# Changing a minibinder for a cupin type-2 domain-containing protein

The target was a cupin type-2 domain-containing protein from Pseudomonadota.

Target sequence: MALKVHNLLDSINVTPGSVPKINLLMTDDLASDVYYFEANSVLDWHRHPNGDQVFYFMQGEGTFYLQEEGGAEESVAVKAGSVVLAPKGTWHKVVAGNATMVAAQATKAGAGMEQRG

Starting binder sequence: SKAEREARLEELKEEMMARFEEIVAAGDDLDDDELLDIKNEKINALPPEDRALIEADGDFERKALKRMKEIEAQK

Computed backbone of the complex, before any changes:
């Protein structure tokens, strides 16, 4: 494996009407992805049943929502420099504010995914 | 049903894996970033229900990328 670097901010690629996952790194232990949110866009409720996921917010502002199964919904404001854990099995949703938002994530390999509803 | 989703997932994995193998075998020399771009393009082009099945599996994308690298190394 050659040493590689990705700069998430050099070529910000917003897709109108969606927030597609762009995978940057994939190993036997983890995956790392970037999301480019257009203003007011939503990465809707989902969870990773078999692994933790961490978000690193790189640009912009927004709101991160978390809900344990059977629990109350929680939320926090996020901005460039924010780091938030989405623990294994917990539901989360991410909503961009009134400008472009860039969020990176790292996820345990094999964590899976389940959309809510 | 669960059985229908599992059958669809296996069909998808077979179809996509065959397609990845075909693309890599036929193409010019591809580096790791180009292989990743191919994988991302095909995954993100799936209908939302199919993409959700692939992501729910959790292992397919990693295995597909490994297979693409294996074929590239054999060229």
């Amino acid at each position: 494996m050659a040493l590689k670097v990705h700069n998430l901010l050099d070529s910000i690629n917003v897709t109108p009407g969606s927030v597609p996952k762009i995978n940057l790194l994939m190993t036997d232990d983890l995956a790392s992805d970037v999301y480019y949110f257009e203003a007011n866009s939503v990465l809707d409720w989902h969870r990773h049943p078999n692994g933790d996921q961490v978000f690193y917010f790189m640009q912009g502002e927004g709101t991160f929502y978390l809900q344990e199964e059977g629990g109350a919904e929680e939320s926090v404001a996020v901005k460039a420099g924010s780091v938030v854990l989405a623990p294994k099995g917990t539901w989360h949703k991410v909503v961009a504010g009134n400008a472009t938002m860039v969020a990176a994530q790292a996820t345990k390999a094999g964590a899976g995914m389940e959309q809510r509803g | 049903s669960k059985a229908e989703r599992e059958a669809r997932l296996e069909e998808l994995k077979e179809e996509m894996m065959a397609r990845f193998e075909e693309i890599v075998a036929a193409g010019d020399d591809l580096d790791d970033d180009e292989l990743l771009d191919i994988k991302n393009e095909k995954i993100n082009a799936l209908p939302p229900e199919d993409r959700a099945l692939i992501e729910a599996d959790g292992d397919f994308e990693r295995k597909a990328l490994k297979r693409m690298k294996e074929i590239e190394a054999q060229k």

All structures and effects on binding described here were predicted by computer, not measured.

## Leu36Gln and Leu65Ile

With glutamine in place of the binder's Leu36 and isoleucine in place of its Leu65, predicted affinity was about level with the starting design, which remained the reference. On helix 2, Leu36 had rested against the target's Asn23 and Leu24; glutamine hydrogen-bonded to Asn23 instead. On helix 4, isoleucine preserved the hydrophobic contact with target Met26. The binder's Glu55 lost its salt bridge to target Lys21 at no evident net cost.

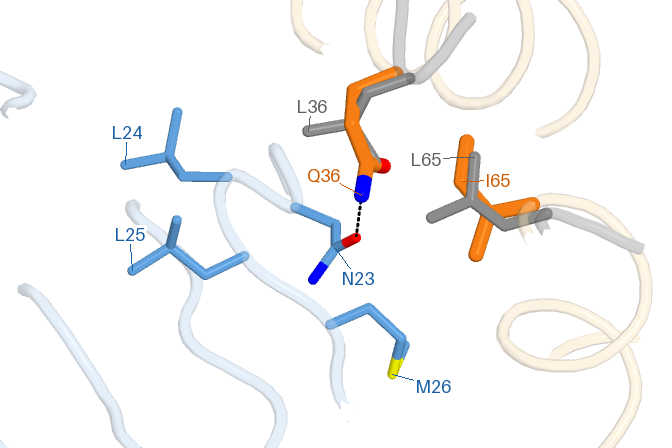
Positions 36 and 65 beside target Asn23, Leu24 and Met26, with old side chains in gray, new ones in orange and target residues in blue. Only one of the repeated predictions is pictured each time, with dashes for its possible hydrogen bonds; only those that persist from model to model count as bonds in the text.

## Arg62Gly

Glycine in place of Arg62 caused a large predicted loss. This helix 4 arginine had both leaned on the target's Met26 and formed a salt bridge with its Asp28. Glycine has no side chain for either job and can loosen a helix, which may explain why the variant could not be placed reliably on the target.

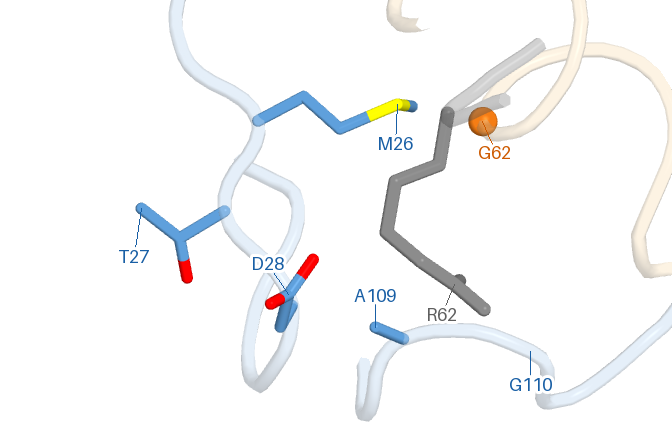
Glycine in place of Arg62, near target Met26 and Asp28.

## Arg62Tyr

Tyrosine in place of Arg62 left the modelled interaction about as strong as before, and the reference stood. The binder shifted, and the ring lay against the target's Met26, Ala109 and Gly110. Broader packing may have compensated for the missing salt bridge to target Asp28.

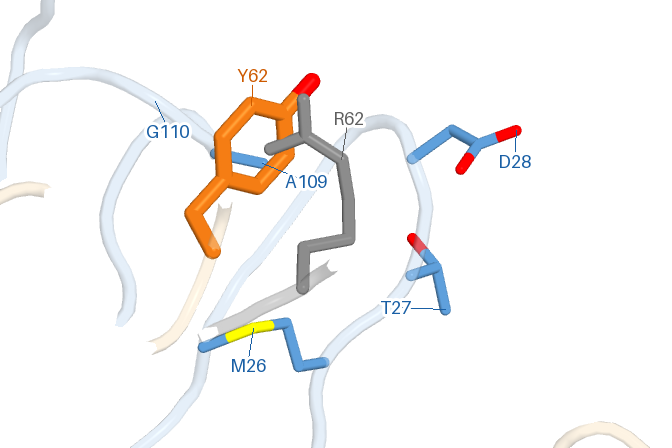
Tyrosine in place of Arg62, with target Met26, Asp28, Ala109 and Gly110.

## Lys39Glu

Glutamate in place of Lys39 made little difference in silico and was not kept. The helix 2 lysine had hydrogen-bonded to the target's Asn23, whereas glutamate found no lasting partner. That bond appeared dispensable, although new contacts from binder Asn40 and Asn44 to target Ile22 and Pro20 may have offset its loss.

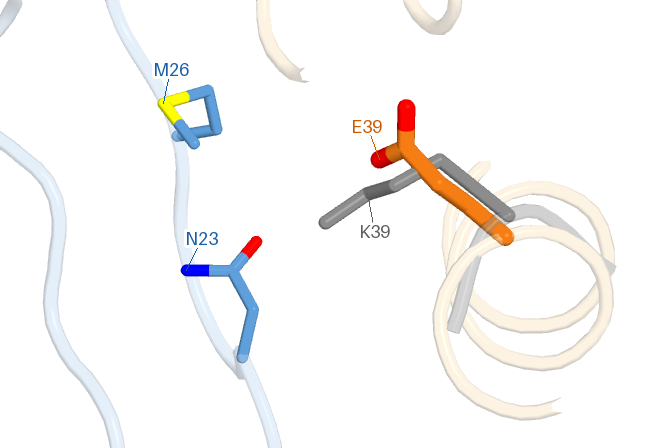
Glutamate in place of Lys39, near target Asn23 and Met26.

## Glu55Asn, Ala56Met, Arg62Phe and Lys66Pro

This variant had asparagine in place of Glu55, methionine in place of Ala56, phenylalanine in place of Arg62 and proline in place of Lys66. It underperformed in silico, and its binding position was uncertain. Both positive partners of the target's Asp28 were gone, as was an acidic partner of its Lys21. Proline could also have distorted helix 4, but no single change could be blamed.

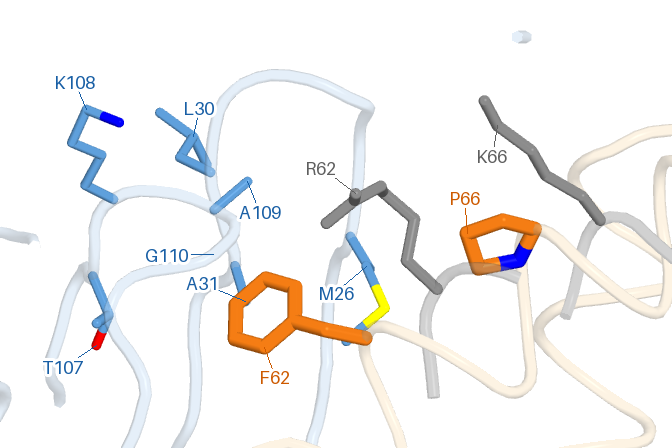
Phenylalanine in place of Arg62 and proline in place of Lys66, near target Met26, Ala109 and Gly110.

## Asp33Glu, Lys39Arg, Ala52Val and Arg62Leu

Predicted affinity was lower with glutamate in place of Asp33, arginine in place of Lys39, valine in place of Ala52 and leucine in place of Arg62. Arginine retained the hydrogen bond to the target's Asn23, valine met its Gln115, and leucine still covered its Met26. However, salt bridges from binder positions 33, 55 and 62 to target Lys4, Lys21 and Asp28 disappeared, perhaps outweighing the added packing.

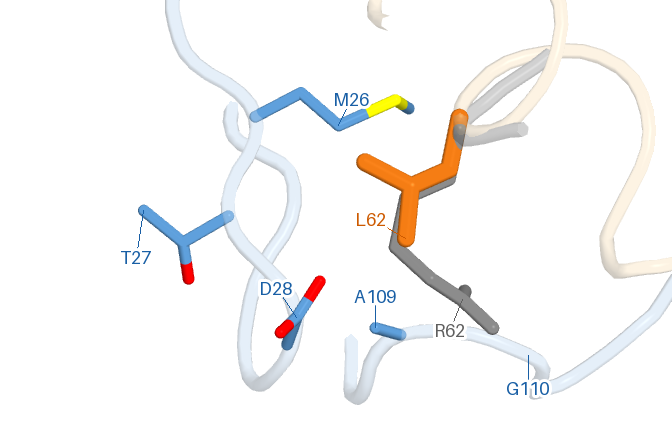
Leucine in place of Arg62, beside target Met26 and Asp28.

## Glu72Asp

Aspartate in place of Glu72 brought no clear predicted gain or loss, so the reference stayed. Neither acid made lasting contact with the target from this site late in helix 4, and the charge was conserved.

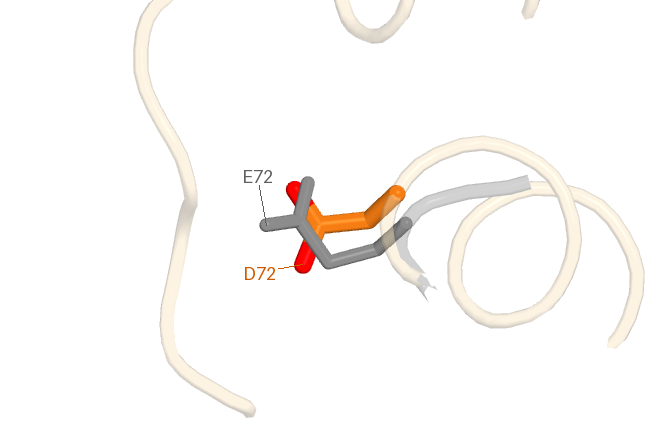
Aspartate in place of Glu72, with no target residue close enough to draw.

## Leu35Met

With methionine in place of Leu35, the modelled interaction got stronger, and this variant became the reference. Neither side chain engaged the target steadily, so the contacts did not explain the gain. Flexible methionine might have altered how helix 2 settled within the binder.

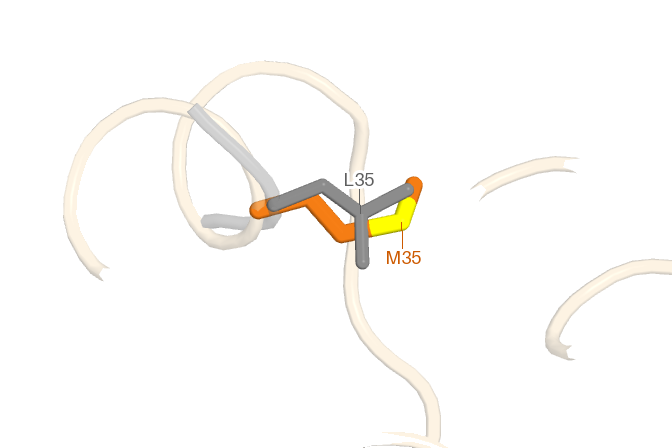
Methionine in place of Leu35, with no target residue near enough to show.

## Glu61Arg

Arginine in place of Glu61 underperformed the new reference in silico. The glutamate, on helix 4, had formed a salt bridge with the target's Lys21. Arginine put a positive charge beside that lysine, probably turning attraction into repulsion. A backbone hydrogen bond between binder Glu55 and target Met113 also vanished.

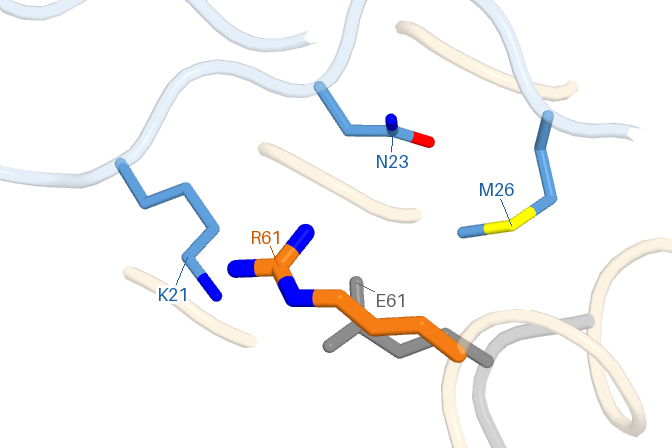
Arginine in place of Glu61, beside target Lys21, Asn23 and Met26.

## Glu14Arg and Leu36Ile

Arginine in place of Glu14, together with isoleucine in place of Leu36, gave a predicted gain, and both were carried forward. The contacts offered no clear reason. Position 14, on helix 1, had no stable target partner before or after, and isoleucine only grazed the target's Asn23 and Leu24, where leucine had packed. Binder Glu55 also let go of target Lys21, again suggesting that this salt bridge was optional.

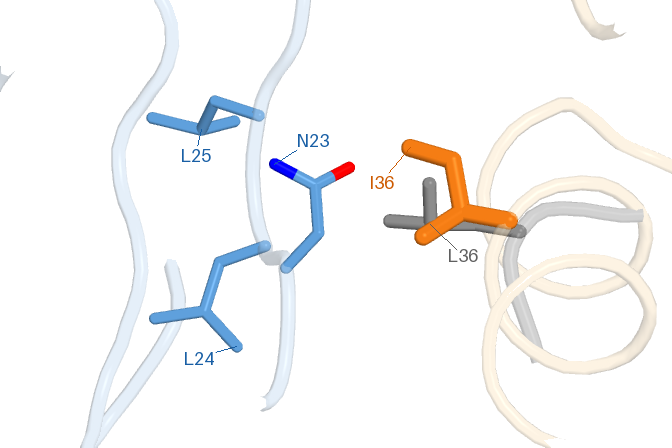
Isoleucine in place of Leu36, next to target Asn23, Leu24 and Leu25.

## Asn40Gln, Asn44Gln, Ala56Gln and Glu72Gln

Glutamine in place of each of Asn40, Asn44, Ala56 and Glu72 made the modelled interaction much weaker. The two helix 2 asparagines had hydrogen-bonded to the backbone of the target's Asn23 and Lys21, respectively. Gln40 kept its bond but lost its packing, while Gln44 lost its bond, suggesting that an extra methylene fitted poorly along this stretch. Positions 56 and 72 gained no contacts. The salt bridge from binder Glu61 to target Lys21 broke too, and may have contributed.

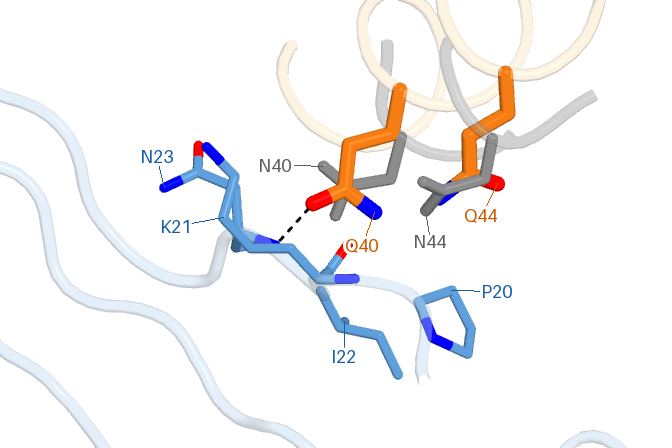
Glutamine in place of Asn40 and Asn44, along target Pro20, Lys21, Ile22 and Asn23.

## Arg14Glu, Asn44Gln, Ala56Ser and Arg62Tyr

A large predicted loss followed from glutamate in place of Arg14, glutamine in place of Asn44, serine in place of Ala56 and tyrosine in place of Arg62. The binder shifted as tyrosine again met the target's Met26, Ala109 and Gly110. Target Asp28 lost its salt bridges to both binder positions 62 and 66, and Gln44 again missed the backbone of target Lys21. Since tyrosine alone had been tolerated earlier, the other changes or their combination probably mattered.

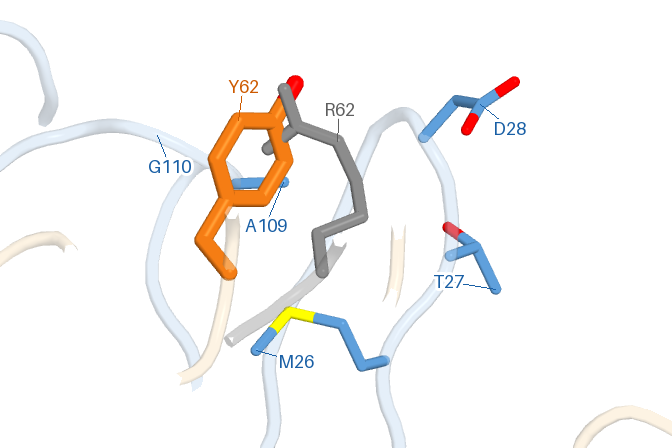
Tyrosine in place of Arg62, near target Met26, Asp28, Ala109 and Gly110.

## Asp59Asn and Glu61Arg

Predicted affinity was far lower with asparagine in place of Asp59 and arginine in place of Glu61. Position 59 only brushed the target's Gly110 either way. Arginine packed against target Lys21 and Met26, but replaced a salt bridge with neighbouring positive charges. Its earlier result made it the likelier cause.

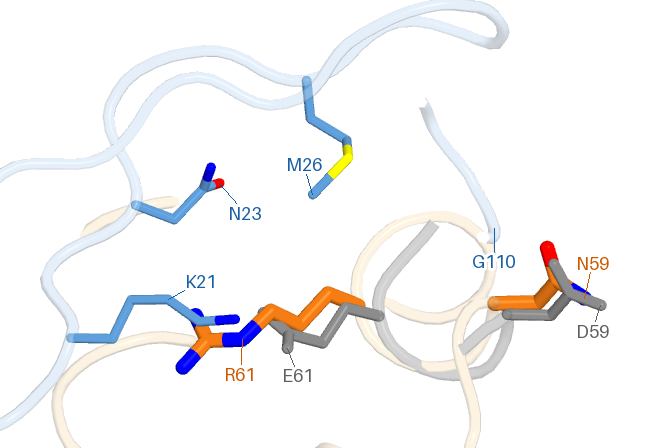
Asparagine in place of Asp59 and arginine in place of Glu61, with target Lys21, Met26 and Gly110.

## Ala52Ile and Glu61Trp

The variant with isoleucine in place of Ala52 and tryptophan in place of Glu61 underperformed badly in silico, with no trustworthy binding arrangement. Ala52, on helix 3, had lightly touched the target's Met113 and Gln115. Added bulk at either site might have interfered, and tryptophan could not supply the negative charge that had paired with target Lys21.

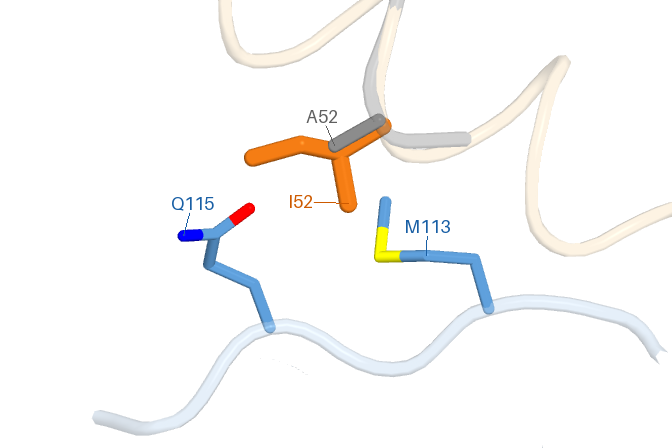
Isoleucine in place of Ala52, beside target Met113 and Gln115.

## Asn44Tyr, Glu55Leu, Glu61Asp and Arg62Ala

Tyrosine in place of Asn44, leucine in place of Glu55, aspartate in place of Glu61 and alanine in place of Arg62 produced a steep predicted loss. The original residues had held the target's Lys21, Met113, Met26 and Asp28, so much of the interface was disturbed at once. Without a dependable model of the complex, it was unclear whether the shorter acid at 61 could still reach target Lys21.

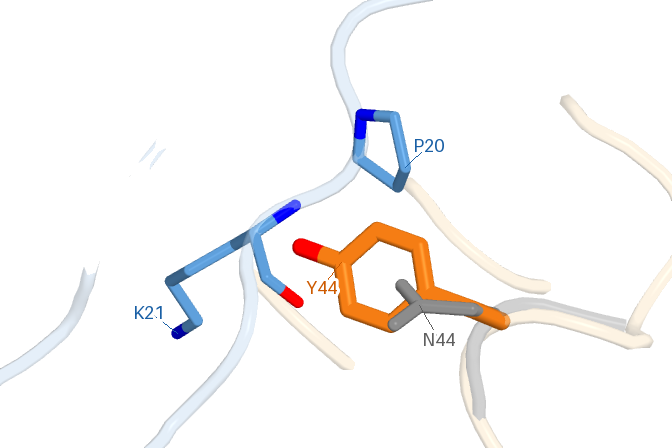
Tyrosine in place of Asn44 near target Pro20 and Lys21, with the variant overlaid on the reference's pose.

## Glu55Lys and Arg62Thr

The modelled interaction became far weaker with lysine in place of Glu55 and threonine in place of Arg62, and no convincing placement emerged. Glu55, on helix 3, had packed against the target's Met113 and bonded to its backbone; lysine reversed the charge at a site within reach of target Lys21. Threonine was short and uncharged, probably a poor substitute for arginine's hold on target Met26 and Asp28.

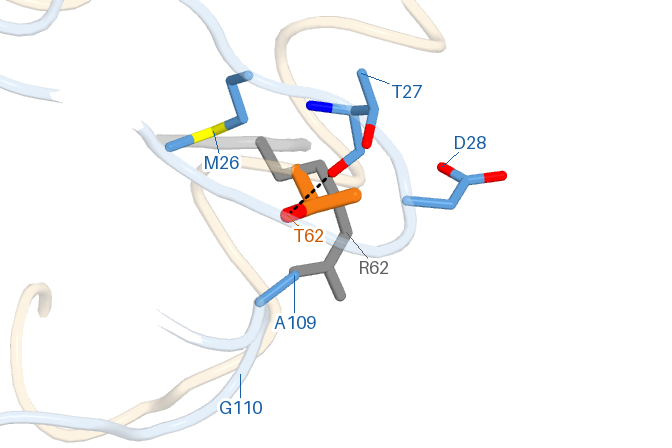
Threonine in place of Arg62, near target Met26 and Asp28.

## Asp32Glu, Ala56Gly, Asp59Asn and Glu72Gln

This variant combined glutamate in place of Asp32, glycine in place of Ala56, asparagine in place of Asp59 and glutamine in place of Glu72. It outperformed in silico and became the reference. Glu32 just reached the target's Lys4 and Met26, positions 56 and 59 still touched the target only lightly, and position 72 stayed clear.

The more telling differences lay elsewhere: binder Gly58 formed a backbone-to-backbone hydrogen bond with target Gly110, and binder Ile36 settled against target Asn23. The changes flanking Gly58 may have let its loop adjust, although none of the four was tested alone.

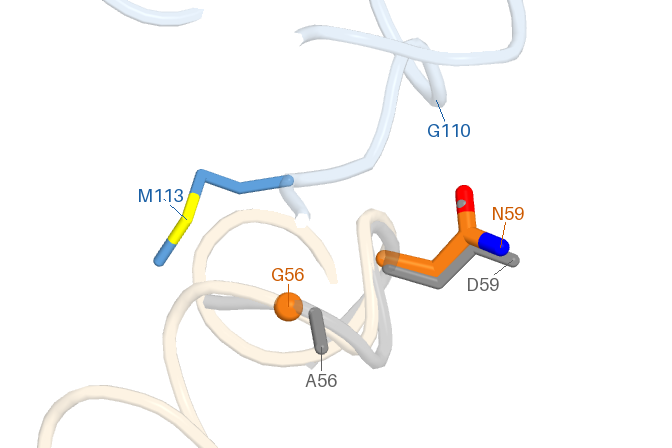
Glycine in place of Ala56 and asparagine in place of Asp59, near target Gly110 and Met113.

## Glu61Arg

In this reference, arginine in place of Glu61 lowered predicted affinity sharply. The glutamate had been pairing with the target's Lys21 while resting on its Met26. Arginine packed against both, but brought like charges together. Binder Glu55 regained its salt bridge to target Lys21, which evidently could not compensate.

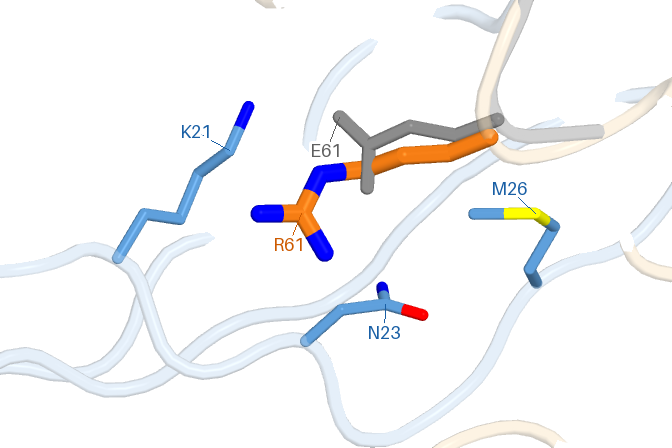
Arginine in place of Glu61, next to target Lys21 and Met26.

## Glu41Lys and Glu61Arg

Lysine in place of Glu41, alongside arginine in place of Glu61, resulted in a large predicted loss. Position 41, on helix 2, had no lasting target contact in either form. Arginine again sat by the target's Lys21, and binder Lys39 lost its hydrogen bond to target Asn23. As arginine alone had been similarly costly, charge repulsion was the simplest explanation.

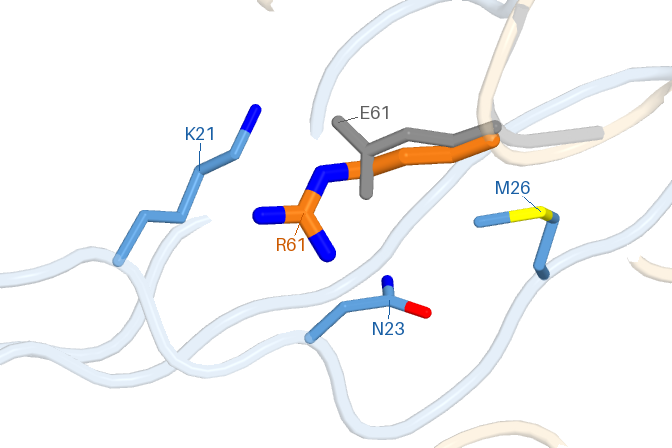
Arginine in place of Glu61, with target Lys21, Asn23 and Met26.

## The best design and what the target wants

The best design carried Arg14, Glu32, Met35, Ile36, Gly56, Asn59 and Gln72. Its predicted affinity was far higher than at the start, and its interface was modelled with confidence.

Final binder sequence: SKAEREARLEELKREMMARFEEIVAAGDDLDEDEMIDIKNEKINALPPEDRALIEGDGNFERKALKRMKEIQAQK

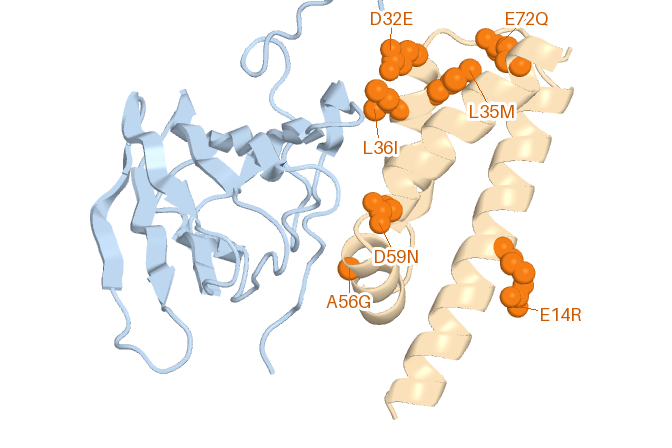
The final complex, with the target in pale blue, the binder in pale orange and side chains that differ from the start as orange spheres.

The predictions favored a binder that matched the charges on either side of the target's Met26. On helix 4, that meant glutamate at 61 for target Lys21, and arginine at 62 and lysine at 66 for target Asp28, with 61 and 62 also covering the methionine. Position 62 appeared to need a substantial side chain: tyrosine alone was tolerated, while glycine was very costly.

On helix 2, the favored designs kept short asparagines at 40 and 44 to bond with the target's backbone at Asn23 and Lys21, aspartate at 33 for its Lys4, and isoleucine at 36 against its Asn23. Binder Lys39 was more negotiable. Further along, the best model had small binder residues near the target's terminal loop, with Ala52 against target Gln115 and Gly58 bonded to target Gly110.

Above all, the predictions argued against a positive charge at binder position 61. They also disfavored combinations that lengthened Asn44 or stripped target Asp28 of its partners. The gains came from changes at the margins of the interface or away from it, which left the central charge pairs and asparagine hydrogen bonds intact.